# Problems at the Surface of TusC: A Minibinder, Mutation by Mutation

The binder covers a patch where a strand near the target's C-terminus meets two helices and their connecting loops. The strand offers mostly hydrophobic side chains and a free backbone. One helix contributes small alanines, and positive charges dot the edges.

The target is TusC, a subunit of the sulfurtransferase complex, here from Gammaproteobacteria. Everything below is computed, both the structures and the outcomes: none of these binders has been made or tested, and every effect on binding is a prediction.

Target sequence: MTDNTSATDGSKRILLVCRHAPYGTSLARESIETALAAGALGVDITLLFINDGVWQLYNHQQVSVIAAKNHGAMLSALPLYGVERLLVDEKSLSERGIKASNLTDIAEVIDKDQVKHLLANCKVILSF

Starting binder, 64 residues: DEEEEIKEILEKIEGKLDEVVLAQIRAFIEDPDVEVVIDFEKVPFDPETILEIIKAFKLKLKSN

Predicted starting complex, target first:
Amino acid sequence: MTDNTSATDGSKRILLVCRHAPYGTSLARESIETALAAGALGVDITLLFINDGVWQLYNHQQVSVIAAKNHGAMLSALPLYGVERLLVDEKSLSERGIKASNLTDIAEVIDKDQVKHLLANCKVILSF
Amino acid sequence: DEEEEIKEILEKIEGKLDEVVLAQIRAFIEDPDVEVVIDFEKVPFDPETILEIIKAFKLKLKSN
């Protein structure tokens, strides 16, 4: 199958890589706040969740932790601000025993080759 | 004028970022074929400053 990259120019996209769980540091929260603000400005933002960052997308309906509920609310707002590509590293999910069905609806799971392609085609990569 | 907007952004963020990070941003501004990879776990950051950086990147990407 031939990818049609001419319809979307990857070189004009900013990639935010999210590597940390929603607890323990402010990096997870700050990355999503940045994505919301950038989306509001019309910036073409793609989010990639890897390593412990995949925990940010875990469905927190059963969790009583207030910080986790607030984080989930920010993630749910992302599509409203035009940030619709929330990509999740399949390898990181597998390593943590997380199934795609455990994730929020807006998450899109991608494989190793798709991650490599994404990283190779973005000129601006901001990692948190 | 996009070049003037970028200059204003660079003036706002000067002194608020690690010198190496600022140099990467300036290099991208001069040549957008240059790759920018910034790891904010390794350098201190301020969310408002990062948003200004993103504005500069958007302007430069748009103009090319």
């Amino acid at each position: 199958m031939t990818d049609n990259t001419s319809a979307t120019d990857g070189s004009k996209r900013i990639l935010l890589v999210c590597r940390h769980a929603p607890y323990g540091t402010s990096l997870a929260r700050e990355s999503i706040e940045t994505a919301l603000a950038a989306g509001a400005l019309g910036v073409d933002i793609t989010l990639l969740f890897i390593n412990d960052g995949v925990w940010q997308l875990y469905n927190h309906q059963q969790v009583s932790v207030i910080a986790a509920k607030n984080h989930g609310a920010m993630l749910s707002a992302l599509p409203l601000y035009g940030v619709e590509r929330l990509l999740v590293d399949e390898k990181s999910l597998s390593e943590r025993g997380i199934k795609a069905s455990n994730l929020t609806d807006i998450a899109e799971v991608i494989d190793k080759d798709q991650v490599k392609h994404l990283l190779a085609n973005c000129k601006v990569i901001l990692s948190f | 004028d996009e070049e003037e907007e970028i200059k204003e952004i660079l003036e706002k963020i000067e002194g608020k970022l690690d010198e190496v990070v600022l140099a990467q941003i300036r290099a991208f501004i001069e040549d957008p074929d240059v790759e920018v990879v910034i790891d904010f776990e390794k350098v201190p950051f301020d969310p408002e400053t990062i948003l200004e950086i993103i504005k500069a990147f958007k302007l430069k990407l748009k103009s090319n």

On the target, the strand runs through V124, I125, L126, S127 and F128, with K123 just before it. A37, A38 and L41 lie on one helix, and L27 and E30 on another. R19 and H20 sit in a loop, as does R13. The binder brings its own strand, V36 to D39, and a helix that includes residues 50 to 62.

Each problem changes the incumbent, the best design so far. The first incumbent is the starting binder.

## E35W/E41D

Problem: E35 and E41 lie in binder loops on either side of its strand. E35W replaces an acid with a large aromatic; E41D keeps the charge on a shorter side chain. Does the candidate beat the incumbent?

Solution: It underperforms in silico, so the incumbent stays. E35 only grazes C122 and K123 of the target, while W35 spreads over A120, N121, C122 and K123. E41 makes a salt bridge with target R19, a hydrogen bond to H20 and contact with L27; D41 keeps R19 and L27 but loses H20. The shorter acid probably reaches less far, though the pair cannot say which mutation costs more.

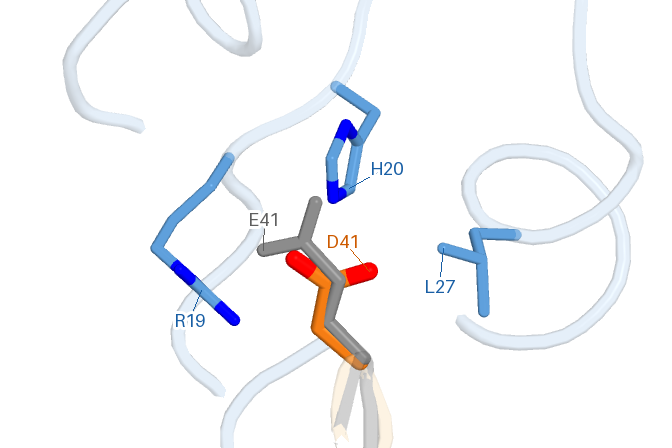
Close-up of E41D, with the old side chain gray, the new one orange, and target residues R19, H20 and L27 blue. These views use one predicted model apiece and draw its polar contacts as dashes; only those that persist from model to model count as bonds in the text.

## I38N/F45A

Problem: I38 is in the middle of the binder's strand and F45 in a loop beyond it. One mutation brings in a polar amide, the other trims an aromatic to a methyl group. What happens?

Solution: The candidate scores below the incumbent in the prediction and is dropped. N38 keeps the backbone hydrogen bonds with target I125 and S127 and still rests on L126. F45 has a slight contact with F128, which A45 loses. A polar side chain against L126 is a plausible part of the cost, but the two changes are not separated.

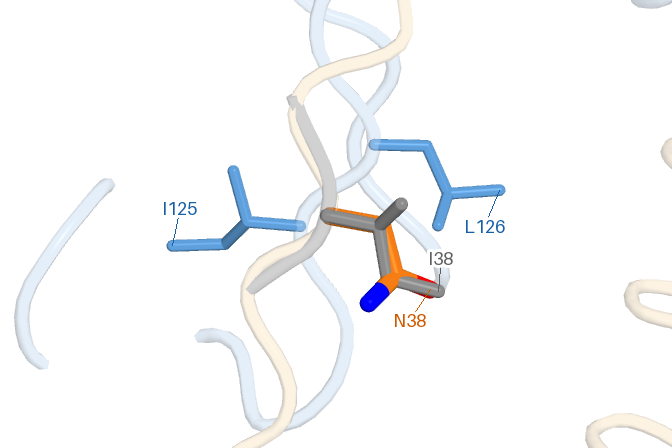
Close-up of I38N, with target residues I125 and L126.

## V34N/K58H

Problem: V34 sits in the loop before the strand, K58 on the binder's last helix. The mutations swap a hydrophobic residue for an amide and a lysine for a histidine. Better or worse?

Solution: The candidate comes out ahead in the prediction, and both mutations are carried forward. N34 touches target K123 as lightly as V34 did. K58 hydrogen-bonds to the backbone of L41 and packs against V43; H58 keeps only V43. The listed contacts shrink, so they do not explain the gain.

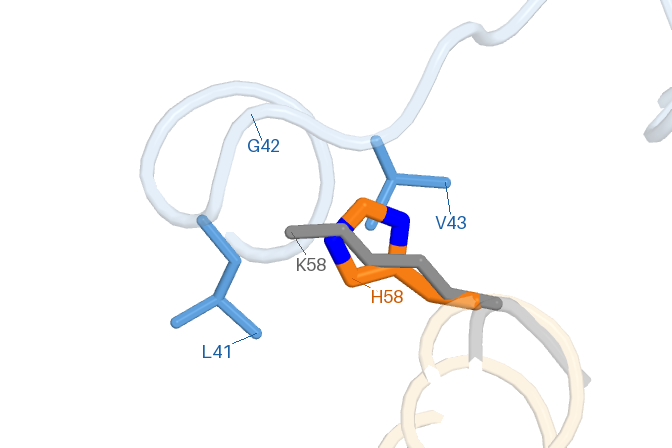
Close-up of K58H, with target residues L41, G42 and V43.

## I50R/L61Q

Problem: Both positions are on the last helix, and both mutations replace a hydrophobic side chain with a polar one, charged at 50 and neutral at 61. Does the new incumbent hold?

Solution: It is overtaken: the modelled interaction gets stronger, and I50R/L61Q joins the design. I50 rests on target F128; R50 keeps that contact and adds a salt bridge with E30. L61 brushes R13 and I14, whereas Q61 settles on K12. Nearby, binder D33 exchanges a salt bridge with K123 for a backbone hydrogen bond to it. The opposite charges of R50 and E30 likely help, though Q61 arrives at the same time.

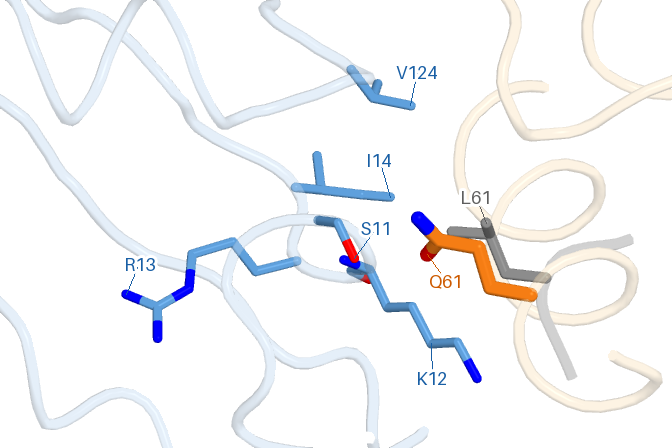
Close-up of L61Q, with target residues S11, K12, R13, I14 and V124.

## E35P/L51M

Problem: E35 is in the loop before the strand; L51 is on the last helix, facing the target's alanines. Proline replaces an acid, and methionine replaces leucine. Is there a difference?

Solution: Hardly any: the candidate is computed to be roughly level with the incumbent, which stays. P35 touches K123 as faintly as E35 did, and M51 covers A37 and A38 just as L51 does. Unchanged contacts fit an unchanged prediction.

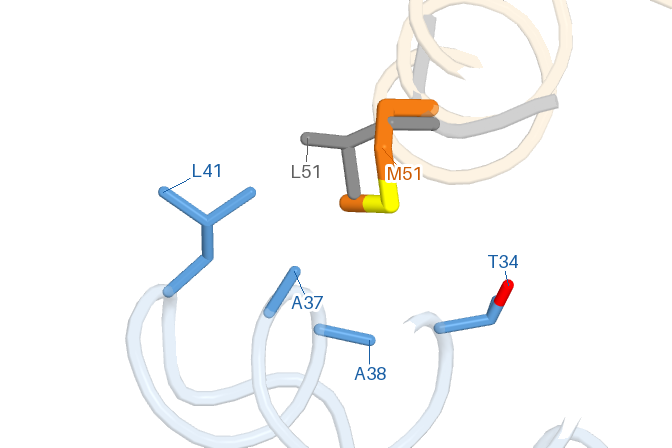
Close-up of L51M, with target residues T34, A37, A38 and L41.

## E41K/H58R

Problem: Position 41 is in the loop after the strand, 58 on the last helix. E41K reverses a charge; H58R puts in a longer, positive side chain. What does the prediction say?

Solution: The candidate falls far behind, and the incumbent stands. K41 loses the salt bridge with target R19 and the hydrogen bond to H20, keeping only packing on H20 and L27. R58 gains a hydrogen bond to the backbone of L41 and packs on L41 and V43. Meanwhile, binder I54 leaves L126 for T34 and A38. Placing a positive lysine near positive R19 is the likelier problem, but H58R may share the blame.

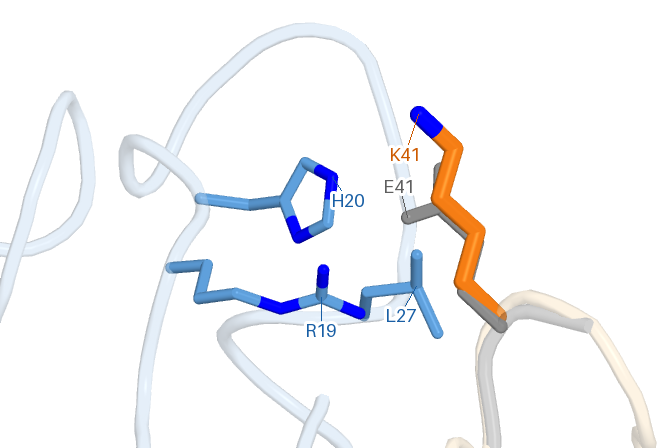
Close-up of E41K, with target residues R19, H20 and L27.

## F28A/Q61Y

Problem: F28 is on the binder's second helix, Q61 near the end of its last. One aromatic is cut to alanine while another is introduced. Do they balance?

Solution: No; the modelled interaction gets much weaker, and neither mutation is kept. F28 packs against target V124, and A28 has no steady contact at all. Y61 keeps K12 and reaches V124 itself. The backbone hydrogen bond from D33 to K123 also goes. Alanine is probably too small to cover V124 from position 28, though Q61Y cannot be cleared.

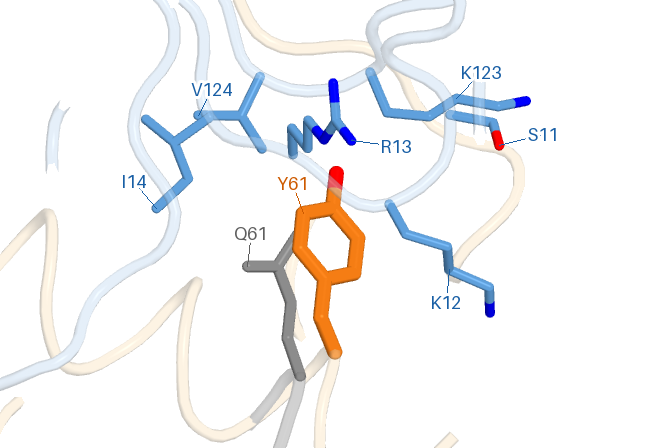
Close-up of Q61Y, with target residues S11, K12, R13, I14, K123 and V124.

## V36M/L51W

Problem: V36 begins the binder's strand and L51 faces the alanines from the last helix. Both mutations enlarge a hydrophobic side chain. Does more bulk help?

Solution: This is computed to be strongly unfavorable, and the incumbent remains. M36 preserves the backbone hydrogen bonds with target K123 and I125 and adds contact with V124. W51 keeps A37, gains L41 and loses A38, while I54 gives up V43 and L126 for T34 and A38. The large tryptophan may crowd its neighbors here, but M36 changes alongside it.

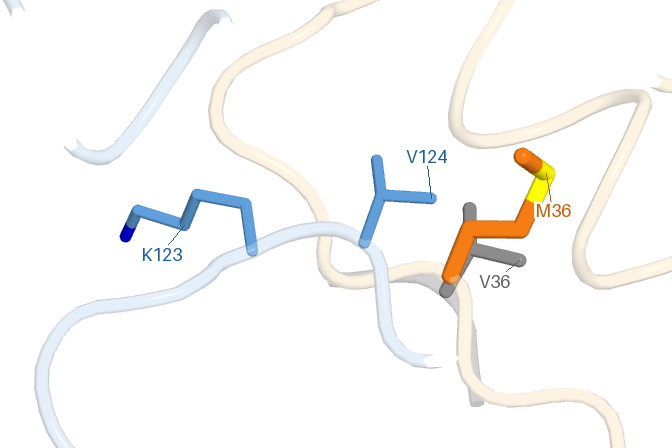
Close-up of V36M, with target residues K123 and V124.

## L51M/F57L

Problem: Both positions are on the last helix. L51M returns with a new partner, F57L, which replaces an aromatic with a smaller aliphatic side chain. How does it fare?

Solution: The candidate outperforms the incumbent in silico and takes its place. M51 again covers target A37 and A38. F57 packs on V124, while L57 makes only light contact with I14 and V124. Q61 gains a hydrogen bond to the backbone of R13. Since L51M made little difference beside E35P, F57L may matter more, but no candidate tests it alone.

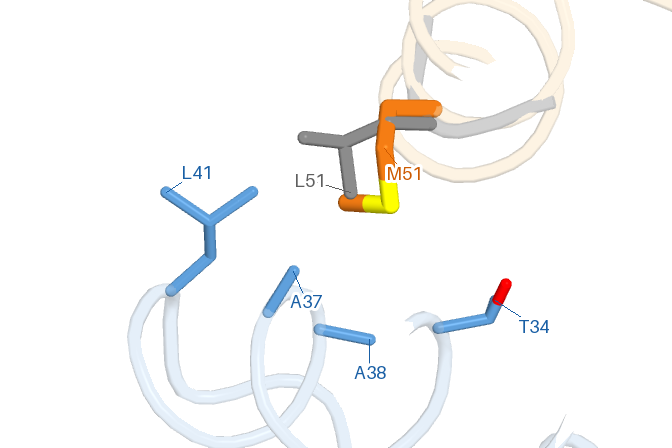
Close-up of L51M, with target residues T34, A37, A38 and L41.

## N34D/D39E

Problem: N34 precedes the strand and D39 ends it. N34D adds a negative charge; D39E keeps one but lengthens the side chain. Is either an improvement?

Solution: Together they score below the incumbent in the prediction, so it is retained. D34 still only skims target K123, despite the opposite charge. D39 holds a salt bridge with R19, which E39 loses, merely brushing R19 and S127. The same charge on a longer side chain seems to fit this spot less well.

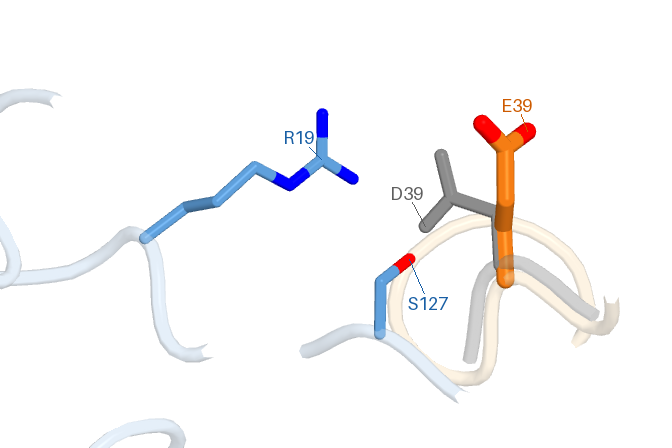
Close-up of D39E, with target residues R19 and S127.

## D39A/L57F

Problem: D39A removes the charge at the end of the strand. L57F restores the starting aromatic on the last helix. Where does that leave the design?

Solution: Far behind in the prediction; the incumbent stays. A39 has no salt bridge with target R19 and only brushes S127. F57 packs on V124 again, yet that does not rescue the candidate. R50 also loses its hydrogen bond to T34. Losing the negative charge beside R19 probably hurts, with an unknown share due to L57F.

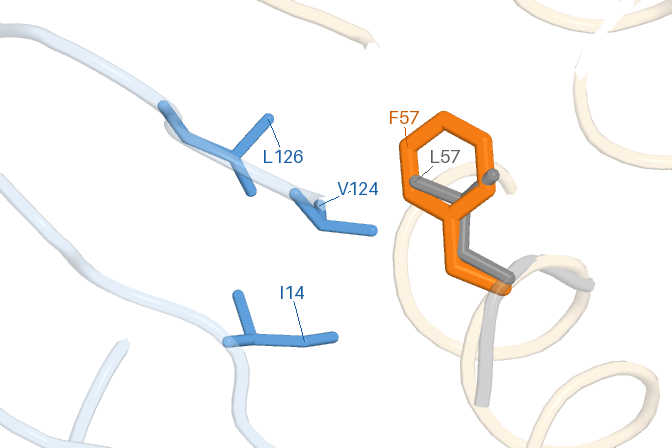
Close-up of L57F, with target residues I14, V124 and L126.

## M51F/L57N

Problem: Both mutations fall on the last helix: an aromatic where M51 faces the alanines, and a polar amide at 57. Can the helix take them?

Solution: The candidate is computed to be far worse than the incumbent, which is kept. M51 covers target A37 and A38, and L57 lightly touches I14 and V124. The model gives no reliable placement for the changed binder, so its new contacts cannot be read. A polar side chain beside I14 and V124 is one possible cause; the bulk of F51 is another.

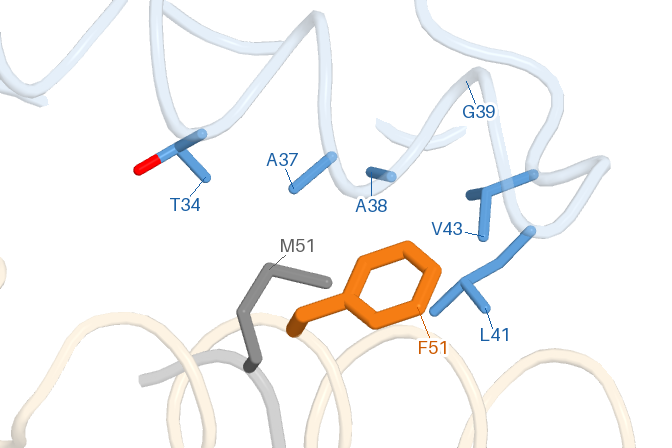
Close-up of M51F, with the variant laid onto the earlier design's pose, and target residues T34, A37, A38, G39, L41 and V43.

## V37A/I38P

Problem: Both residues lie within the binder's strand. V37A trims a side chain, and I38P introduces proline. Does the strand tolerate them?

Solution: The modelled interaction weakens greatly, and the candidate is rejected. A37 still lightly touches target I125, and L126 too. P38 stays on L126 but loses the backbone hydrogen bonds with I125 and S127. Those of V36 with K123 and I125 vanish as well, as does D33's to K123. Proline is a poor fit for strand pairing, which likely explains much of the fall.

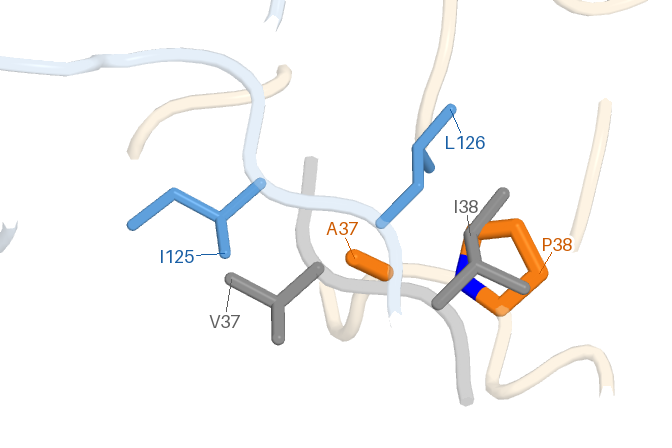
Close-up of I38P and V37A, with target residues I125 and L126.

## E41Q/L57E

Problem: In the loop, E41Q removes a charge while nearly preserving size. On the last helix, L57E adds a charge in place of a hydrophobic side chain. What is the result?

Solution: A large loss in silico, leaving the incumbent in place. E41 has its salt bridge with target R19, hydrogen bond to H20 and packing on L27; L57 lightly touches I14 and V124. The candidate's pose is too uncertain to show what replaces them. Glutamine cannot supply the charge that pairs with R19, and glutamate suits hydrophobic neighbors poorly, so either could contribute.

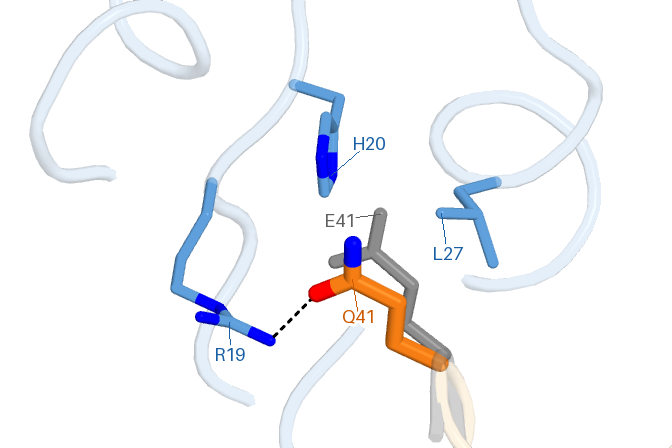
Close-up of E41Q, with target residues R19, H20 and L27.

## E35F/F40Y

Problem: Position 35 is in the loop before the strand, and 40 just after it. E35F brings in an aromatic; F40Y adds a hydroxyl to one. Do these small surface changes pay?

Solution: The candidate comes out behind in the prediction and is not adopted. F35 packs on target K123, as E35 does. Y40 keeps L126, F128 and the backbone hydrogen bond with S127. The contacts look the same and leave the loss unexplained.

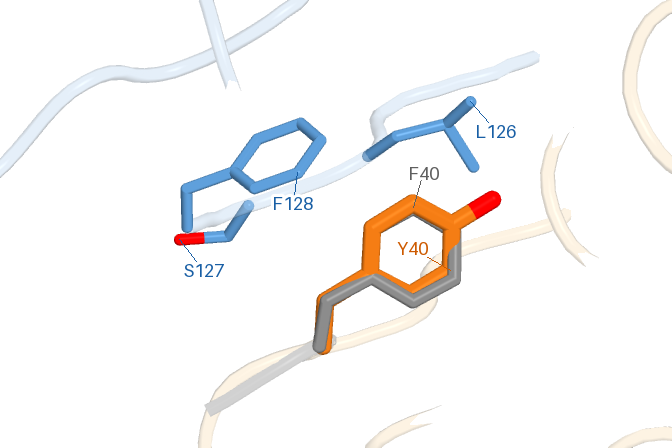
Close-up of F40Y, with target residues L126, S127 and F128.

## R50I/Q61K

Problem: On the last helix, R50I restores the starting hydrophobic residue, and Q61K turns a neutral side chain positive. Which way does the prediction go?

Solution: Against the candidate, which underperforms the incumbent. I50 keeps target F128 but loses R50's salt bridge with E30 and hydrogen bond to T34. K61 packs on R13, without Q61's hydrogen bonds to the backbone of S11 and R13 or its contact with K12. Lost charge pairing at 50 and added positive charge near K12 and R13 are both plausible causes.

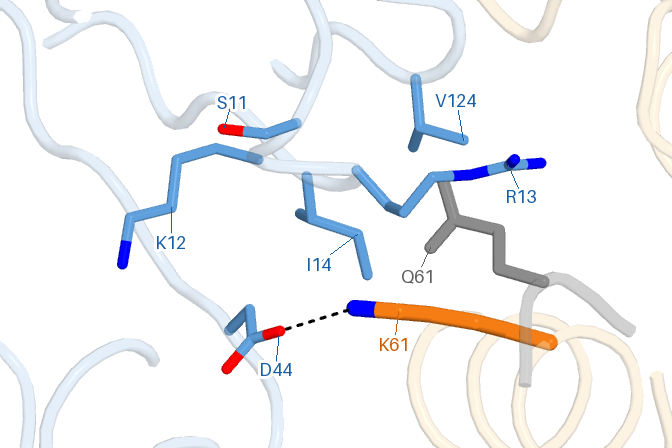
Close-up of Q61K, with target residues S11, K12, R13, I14, D44 and V124.

## E35I/F40M

Problem: The same two positions flanking the strand now take aliphatic residues: isoleucine for the acid, methionine for the aromatic. Does flexibility at 40 help?

Solution: The pair is computed to be unfavorable, and the incumbent holds. I35 stays on target K123. M40 keeps L126, F128 and the backbone bond with S127, and packs on S127 too. Elsewhere, E41 loses its hydrogen bond to H20, and R50 loses T34 and F128. The damage appears away from the mutated residues, and the contacts do not show which mutation causes it.

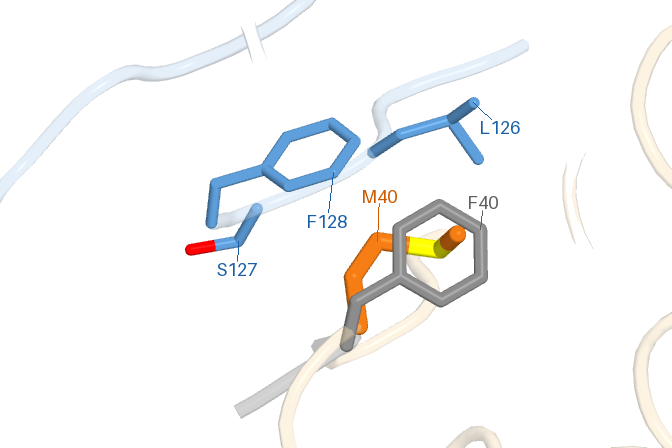
Close-up of F40M, with target residues L126, S127 and F128.

## E41R/K62L

Problem: E41R reverses the charge in the loop after the strand. K62L makes a position near the end of the last helix hydrophobic. What follows?

Solution: The candidate scores below the incumbent in the prediction, and neither mutation is kept. R41 packs on target R19, H20 and F128, but sits close to a like charge at R19. D39 loses its own salt bridge with R19. L62 drops K62's faint contact with K12. Repulsion between the arginines is the likely difficulty, with K62L's part unresolved.

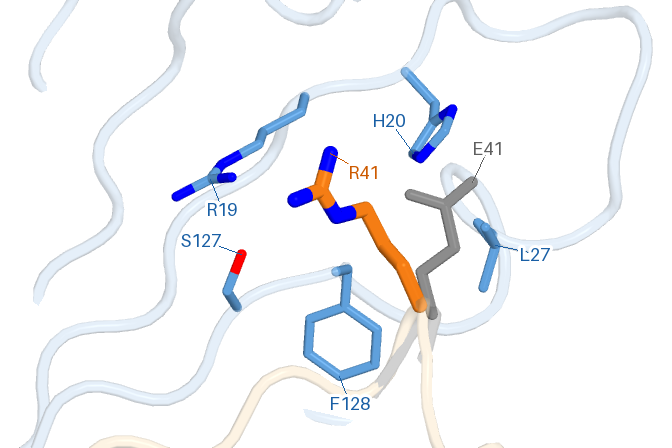
Close-up of E41R, with target residues R19, H20, L27, S127 and F128.

## The design that results

The overall best is the starting binder with V34N/K58H, I50R/L61Q and L51M/F57L. It is predicted to be far better than the start, with a confidently modelled interface.

Final binder: DEEEEIKEILEKIEGKLDEVVLAQIRAFIEDPDNEVVIDFEKVPFDPETRMEIIKALHLKQKSN

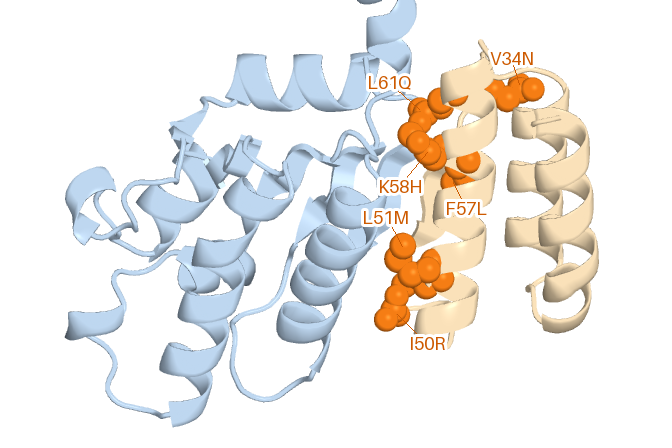
The whole final complex, with the target pale blue, the binder pale orange, and side chains that differ from the start as orange spheres.

## What this target wants from a binder

The predictions favor a binder strand, V36 to I38, that pairs its backbone with K123, I125 and S127 of the target. Isoleucine at 38 suits L126; proline there breaks the pairing, and asparagine also loses ground. Phenylalanine at 40 is preferred over tyrosine or methionine, and at 28 over alanine, though each was tested with a partner.

Beside R19, the predictions favor acids: aspartate at 39 and glutamate at 41. Every replacement tried there falls behind, including the other acid, so both charge and length appear to matter. Positive residues at 41 are best avoided.

On the last helix, leucine or methionine at 51 suits the small A37 and A38, while candidates with tryptophan or phenylalanine do far worse. Position 57 appears to favor leucine, with polar or charged replacements a poor bet. Arginine at 50 can pair with E30, and glutamine at 61 can bond to the backbone of S11 and R13; lysine and tyrosine at 61 both appear in losing pairs. Histidine at 58 is favored for reasons the contacts do not reveal.

Position 35 offers little: proline is neutral there, and larger hydrophobic residues never come with a gain. Because mutations came in pairs, these are leanings to test, not rules.